Target, a DUF3509 domain-containing protein: MERICSLLNEALTPYQTHLGTADPSGNRQLTVHDPLSGITLRRTVSERQLQEQRLLIDLVDGLHRDLQIAEGRLQPCVIAALQHRQQPQGTFA

Starting binder, a 65-residue minibinder: MNLDLEELEKAVIEEYKMNRAAFLEAEAKGAAKSSQIYKRIRAKFLLFRRIKIAVRRQIERERNQ

Predicted structure:
Amino acid sequence: MERICSLLNEALTPYQTHLGTADPSGNRQLTVHDPLSGITLRRTVSERQLQEQRLLIDLVDGLHRDLQIAEGRLQPCVIAALQHRQQPQGTFA
Amino acid sequence: MNLDLEELEKAVIEEYKMNRAAFLEAEAKGAAKSSQIYKRIRAKFLLFRRIKIAVRRQIERERNQ
């Protein structure tokens, strides 16, 4: 778990990433914080998303896009124009 | 939980190549740098470049432990 959190922090620099403990269903709370804007994105993630390469990649891509949307740097309709394979599971909190 | 970093790197390299190609195509077509589409394409290219570097660094750290 610390390997994944360390990897996420390096990949999502300068955002700060925290990964909570597993709940009884095996899900964890992923928190991504932008120290400059103060925006925090929270998402429930599954163990499978953290262990399967494609799912992890899609998770990171979606988190990054959602952060840019929350920061006002992108509009949601850009996703359809880029023909993405990823479908984010989280919501902005 | 046991993520295979070498398999992850292979998948990340594929994503990086796809996003690099999309970014280079946008540049060749003269996409407006203020457009939302260009900004997203560029952001994804830079993101996957950073992910690729991060995964390689983690592989090297674990090799040295």

The site is mostly helical. Its hydrophobic surface includes target I4, L7, A11, L56, I57 and V60, bordered by the charged R3, E10, R54 and D61, with a further patch around L74, V78 and L82. The binder meets it with an N-terminal loop and two helices. All structures here are computed, and every change in binding is a prediction rather than a measurement.

Each candidate is compared with the working design, the best sequence up to that point.

## Candidate 1: R50Q

Binder R50, in helix 2, rests against target A11 and T13. With glutamine in its place, the candidate is predicted to bind better. Q50 keeps both contacts and adds a hydrogen bond to the backbone of target E10, so the shorter, neutral amide probably suits this spot. The gain comes despite lost packing of binder E15 against target R54 and binder E62 against target R3. R50Q is carried forward.

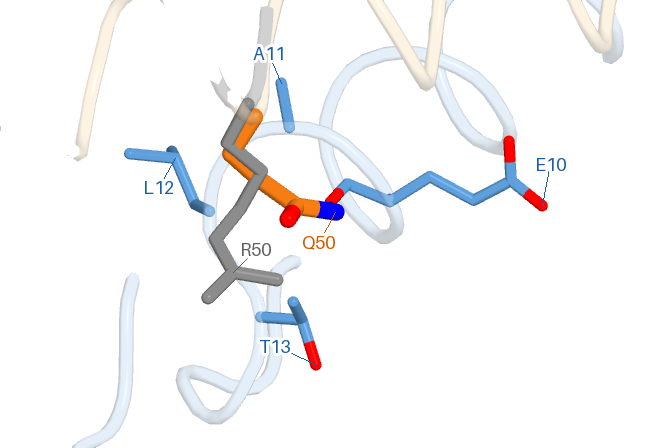
R50Q near target E10, A11, L12 and T13, with the old side chain gray, the new one orange and target residues blue. Only one of the repeated predictions is pictured each time, with dashes for its possible hydrogen bonds; some don't hold up in repeat predictions, and the text doesn't count them.

## Candidate 2: M1S

Serine replaces binder M1, a loop residue that only grazes target Q51 in the working design. Predicted binding is stronger. S1 lies against target R3 and hydrogen-bonds to it. The benefit may come from that bond or from shedding a long, greasy side chain that has little to hold. M1S joins the working design.

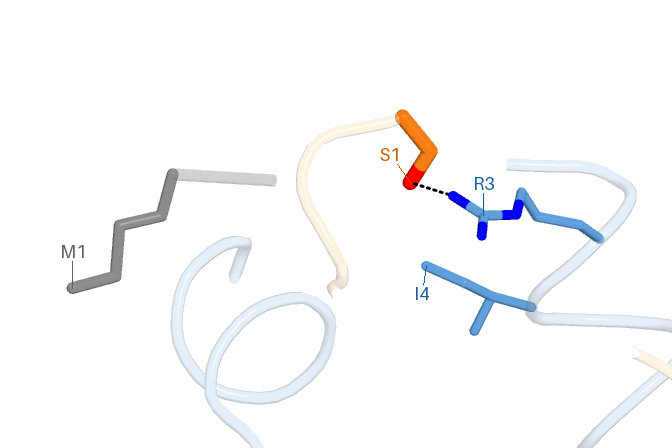
M1S near target R3 and I4, with the old binder laid onto the new pose.

## Candidate 3: S1A and R40E

Binder S1 hydrogen-bonds to target R3, while binder R40, in helix 2, brushes target L74 and L82. Changing them to alanine and glutamate leaves computed binding about level. A1 gives up the bond and just reaches target Q51, and E40 forms a salt bridge with target R65 and leans on L74. A loss and a gain may cancel, or neither may matter much. Neither substitution is kept.

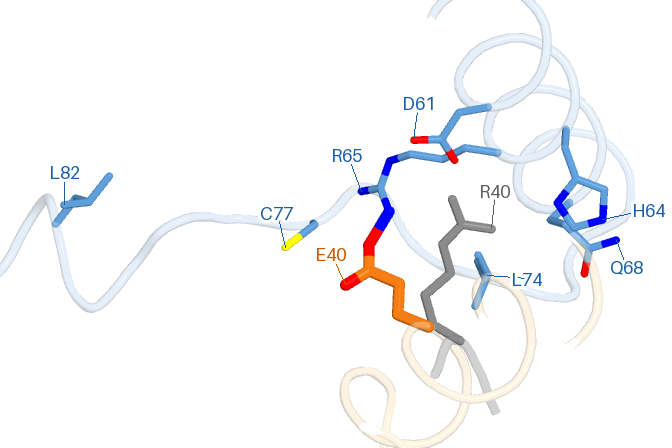
R40E among target D61, H64, R65, Q68, L74, C77 and L82.

## Candidate 4: Q36E

Binder Q36, in helix 2, touches target Q75 and V78 and hydrogen-bonds to the Q75 backbone. The predicted effect of glutamate here is neutral. E36 is still modelled with that bond and now contacts target L74 and Q75, suggesting that a similar shape is tolerated despite the charge. Q36 stays.

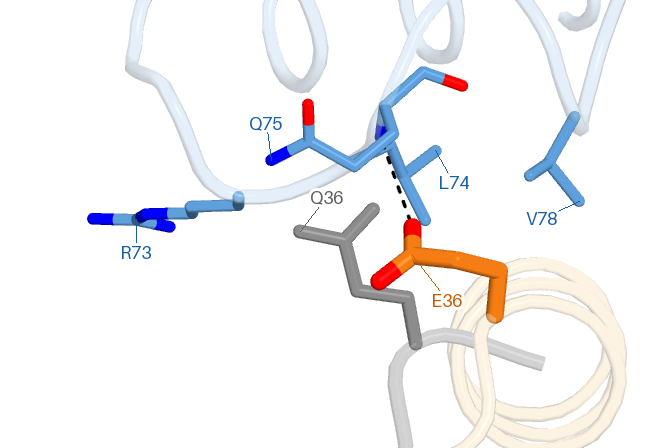
Q36E beside target R73, L74, Q75 and V78.

## Candidate 5: L8Q

This substitution puts glutamine at binder L8, which sits in helix 1 against target Q53, L56 and I57. The candidate is predicted to bind far worse. Its placement on the target is too uncertain for new contacts to be described. The likely cause is that a polar amide gives up water without finding partners on the two hydrophobic side chains that leucine covers. L8 is retained.

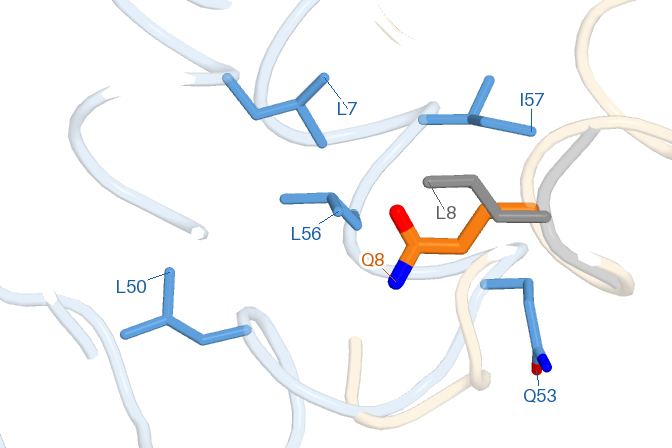
L8Q laid onto the earlier design's pose, with target L7, L50, Q53, L56 and I57.

## Candidate 6: F48H

Histidine replaces binder F48, a helix 2 residue lying against target I57 and D61. Predicted binding is about the same. H48 exchanges that packing for a hydrogen bond to target D61, which binder L47 now also touches. The polar contact may make up for the lost hydrophobic one. The working design keeps F48.

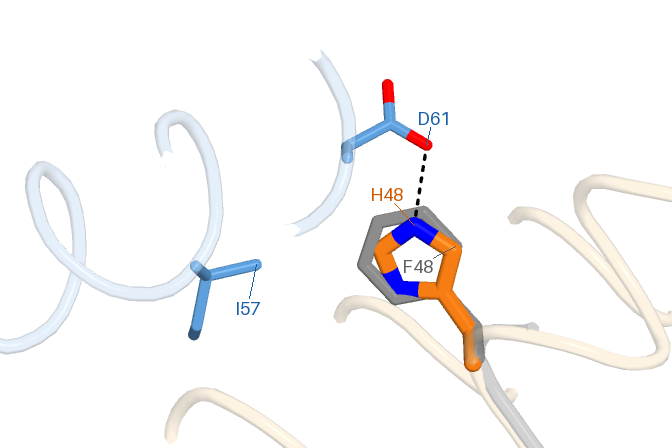
F48H next to target I57 and D61.

## Candidate 7: R57E

Binder R57, in helix 2, has only a glancing contact with target E10. Reversing its charge makes no clear difference to computed binding. E57 ends up close to the equally negative target E10, but water around so loose a contact probably softens the repulsion. The substitution is set aside.

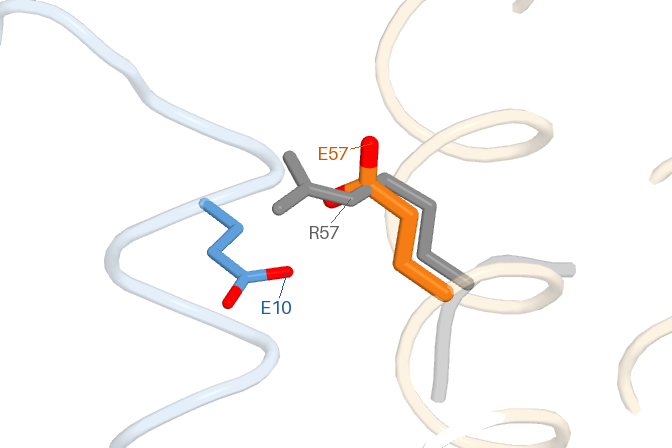
R57E beside target E10.

## Candidate 8: K44R and I51F

Two helix 2 residues change together: binder K44, which forms a salt bridge with target D61, and binder I51, which touches target V60. Computed binding goes up. R44 keeps the bridge, F51 spans target A11, I57 and V60, and binder L47 also gains contact with V60. Fuller coverage of the hydrophobic surface is a plausible reason, though this pair alone cannot assign the credit. Both substitutions are carried forward.

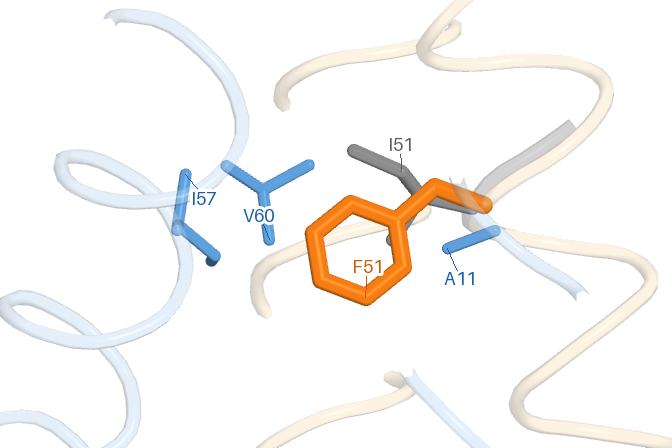
I51F with target A11, I57 and V60.

## Candidate 9: R57N

Binder R57, still just skimming target E10, becomes asparagine. The candidate is predicted to bind about as well as the working design. N57 settles against target E10 and hydrogen-bonds to it, but such a bond may do little more than replace one to water. R57 remains.

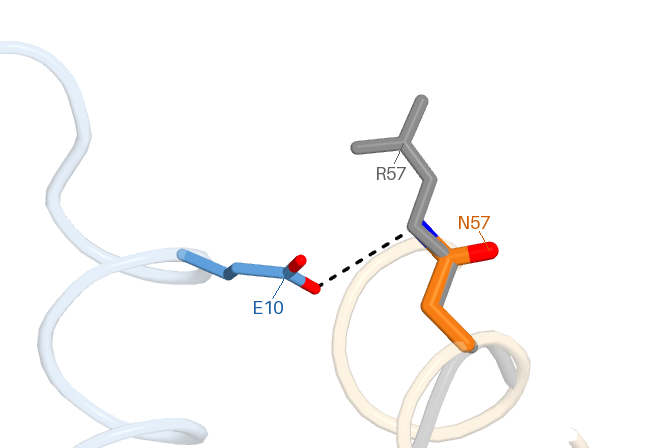
R57N beside target E10.

## Candidate 10: E62K

Lysine replaces binder E62, which forms a salt bridge with target R3 from the end of helix 2. Predicted binding holds steady. K62 touches R3 without the bridge, while binder Q58 gains a hydrogen bond to target S6 and contact with L7, and binder R40 meets target L82. These additions may compensate, or the bridge may be worth little. E62 stays.

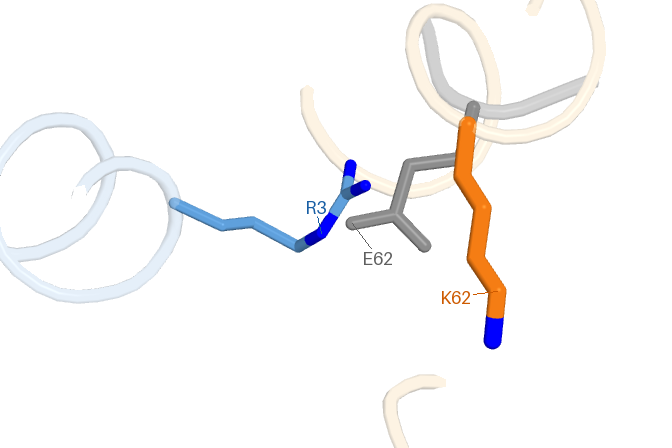
E62K beside target R3.

## Candidate 11: R61H

Binder R61, late in helix 2, pairs its charge with target E10. With histidine there, the predicted effect is neutral. The shorter H61 makes no lasting contact with the target, which suggests that this salt bridge is dispensable. The substitution is not adopted.

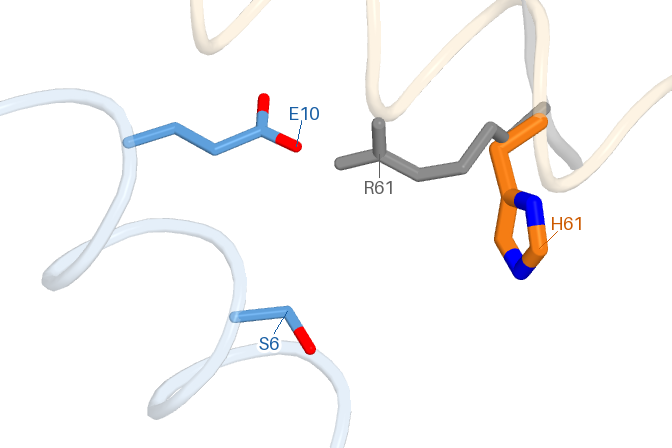
R61H near target S6 and E10.

## Candidate 12: A31V and K39L

Binder A31, in the loop between the helices, has no consistent target contact, and binder K39, in helix 2, only brushes target R73. Changing them to valine and leucine leaves predicted binding essentially unchanged. V31 remains unengaged and L39 grazes target R73 and L74, so the added hydrophobic surface probably finds little to cover. Neither is kept.

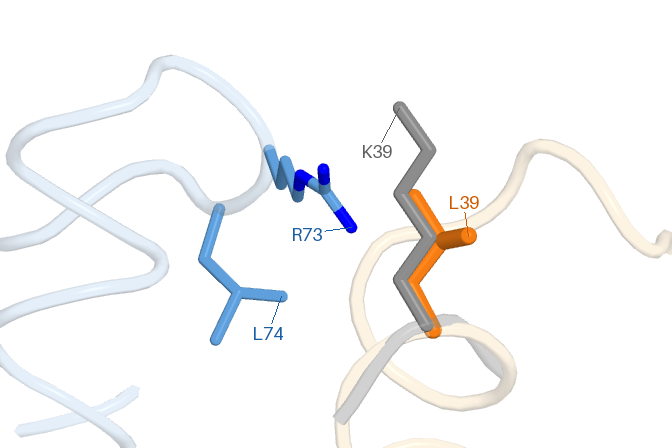
K39L near target R73 and L74.

## Candidate 13: L5V

Valine replaces binder L5, a helix 1 residue in faint contact with target R3 and L7. Computed binding stays about where it was. V5 retains only a light touch on target R3, and the position seems too peripheral for a smaller side chain to matter. L5 remains.

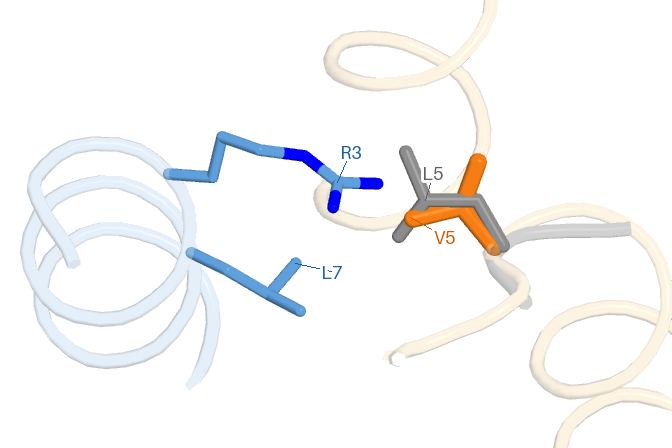
L5V near target R3 and L7.

## Candidate 14: R44K

Binder R44, salt-bridged to target D61, returns to lysine while binder F51 stays in place. Predicted binding is comparable. K44 makes the same bridge, although binder Q50 loses contact with target T13. Either positive residue appears to serve, which points to I51F as the source of the gain in candidate 8. The working design keeps R44.

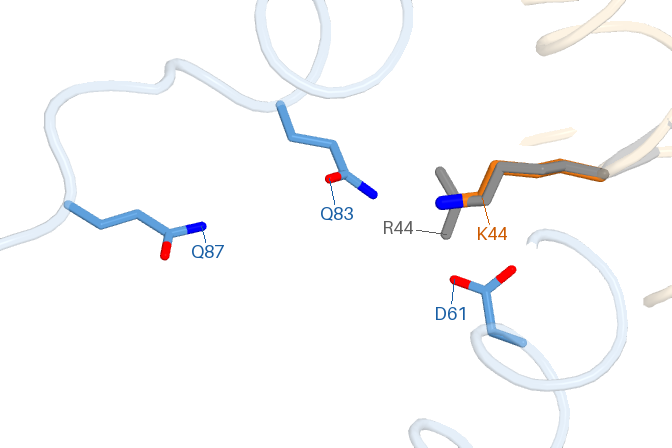
R44K with target D61, Q83 and Q87.

## Candidate 15: R57A

Alanine removes most of binder R57, whose contact with target E10 is marginal. The candidate is predicted to bind much as before. A57 still just reaches target E10, and binder Q36 loses its packing against target Q75. Together with the glutamate and asparagine variants, this suggests that the side chain contributes little. The substitution is dropped.

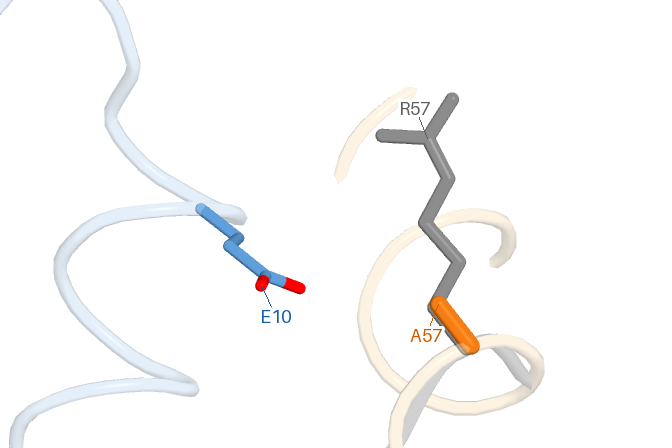
R57A beside target E10.

## Candidate 16: F51W and A54V

Both substitutions enlarge helix 2 residues. Binder F51 covers target A11, I57 and V60, and binder A54 sits against target E10 and A11. Predicted binding is weaker. W51 adds target L56 to the existing contacts, V54 trades target A11 for L7, and binder Q58 also reaches L7. These contacts do not explain the loss. Crowding is possible, but neither substitution can be singled out, and neither is kept.

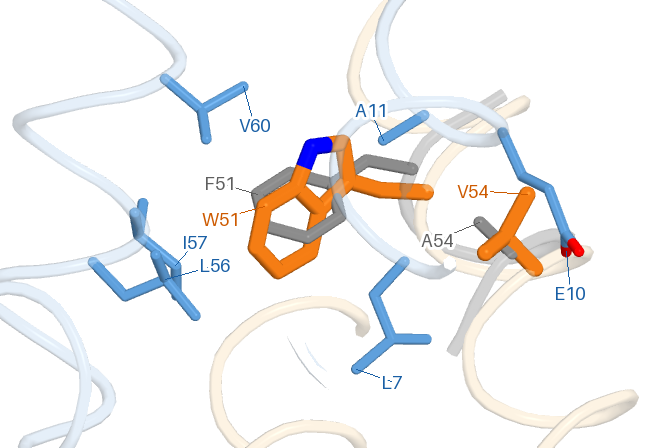
F51W and A54V among target L7, E10, A11, L56, I57 and V60.

## Candidate 17: E62D

Aspartate shortens binder E62, the salt-bridge partner of target R3. Computed binding shows no real change. D62 preserves the bridge and binder Q58 gains contact with target R3, whose flexible side chain can probably reach either acid. E62 stays.

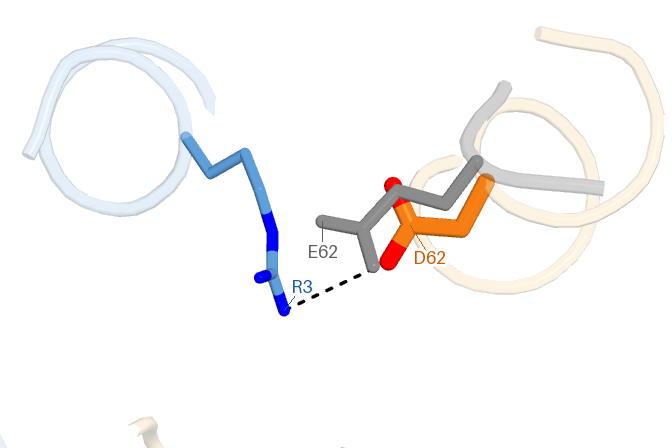
E62D beside target R3.

## The final design and what the target wants

The best design overall is candidate 8: SNLDLEELEKAVIEEYKMNRAAFLEAEAKGAAKSSQIYKRIRARFLLFRQFKIAVRRQIERERNQ

It carries M1S, K44R, R50Q and I51F. It is predicted to bind far better than the start, and its interface is modelled with confidence.

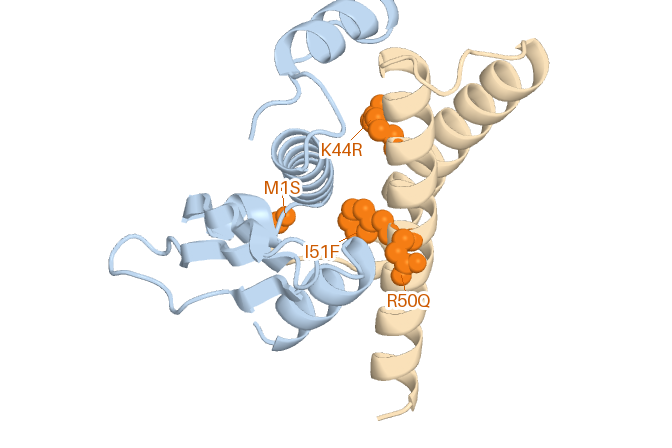
The whole final complex, with the target pale blue, the binder pale orange and side chains that differ from the start as orange spheres.

The predictions favor a well-fitted hydrophobic center: leucine at binder position 8 against target L56 and I57, and phenylalanine at 51 across target A11, I57 and V60. Binder L3, V12, L47 and V55 extend this surface in the model, though none is varied here. Binder position 48 accepts phenylalanine or histidine.

Around that center, they favor glutamine at binder position 50, within reach of the target E10 backbone, and serine over methionine at position 1. Lysine and arginine serve about equally at binder position 44, opposite target D61. Binder positions 5, 36, 57, 61 and 62 tolerate the substitutions tried, and making or breaking a peripheral polar contact generally does little to computed binding.

The predictions argue against a polar residue such as glutamine at binder position 8, and against enlarging 51 and 54 together beyond phenylalanine and alanine.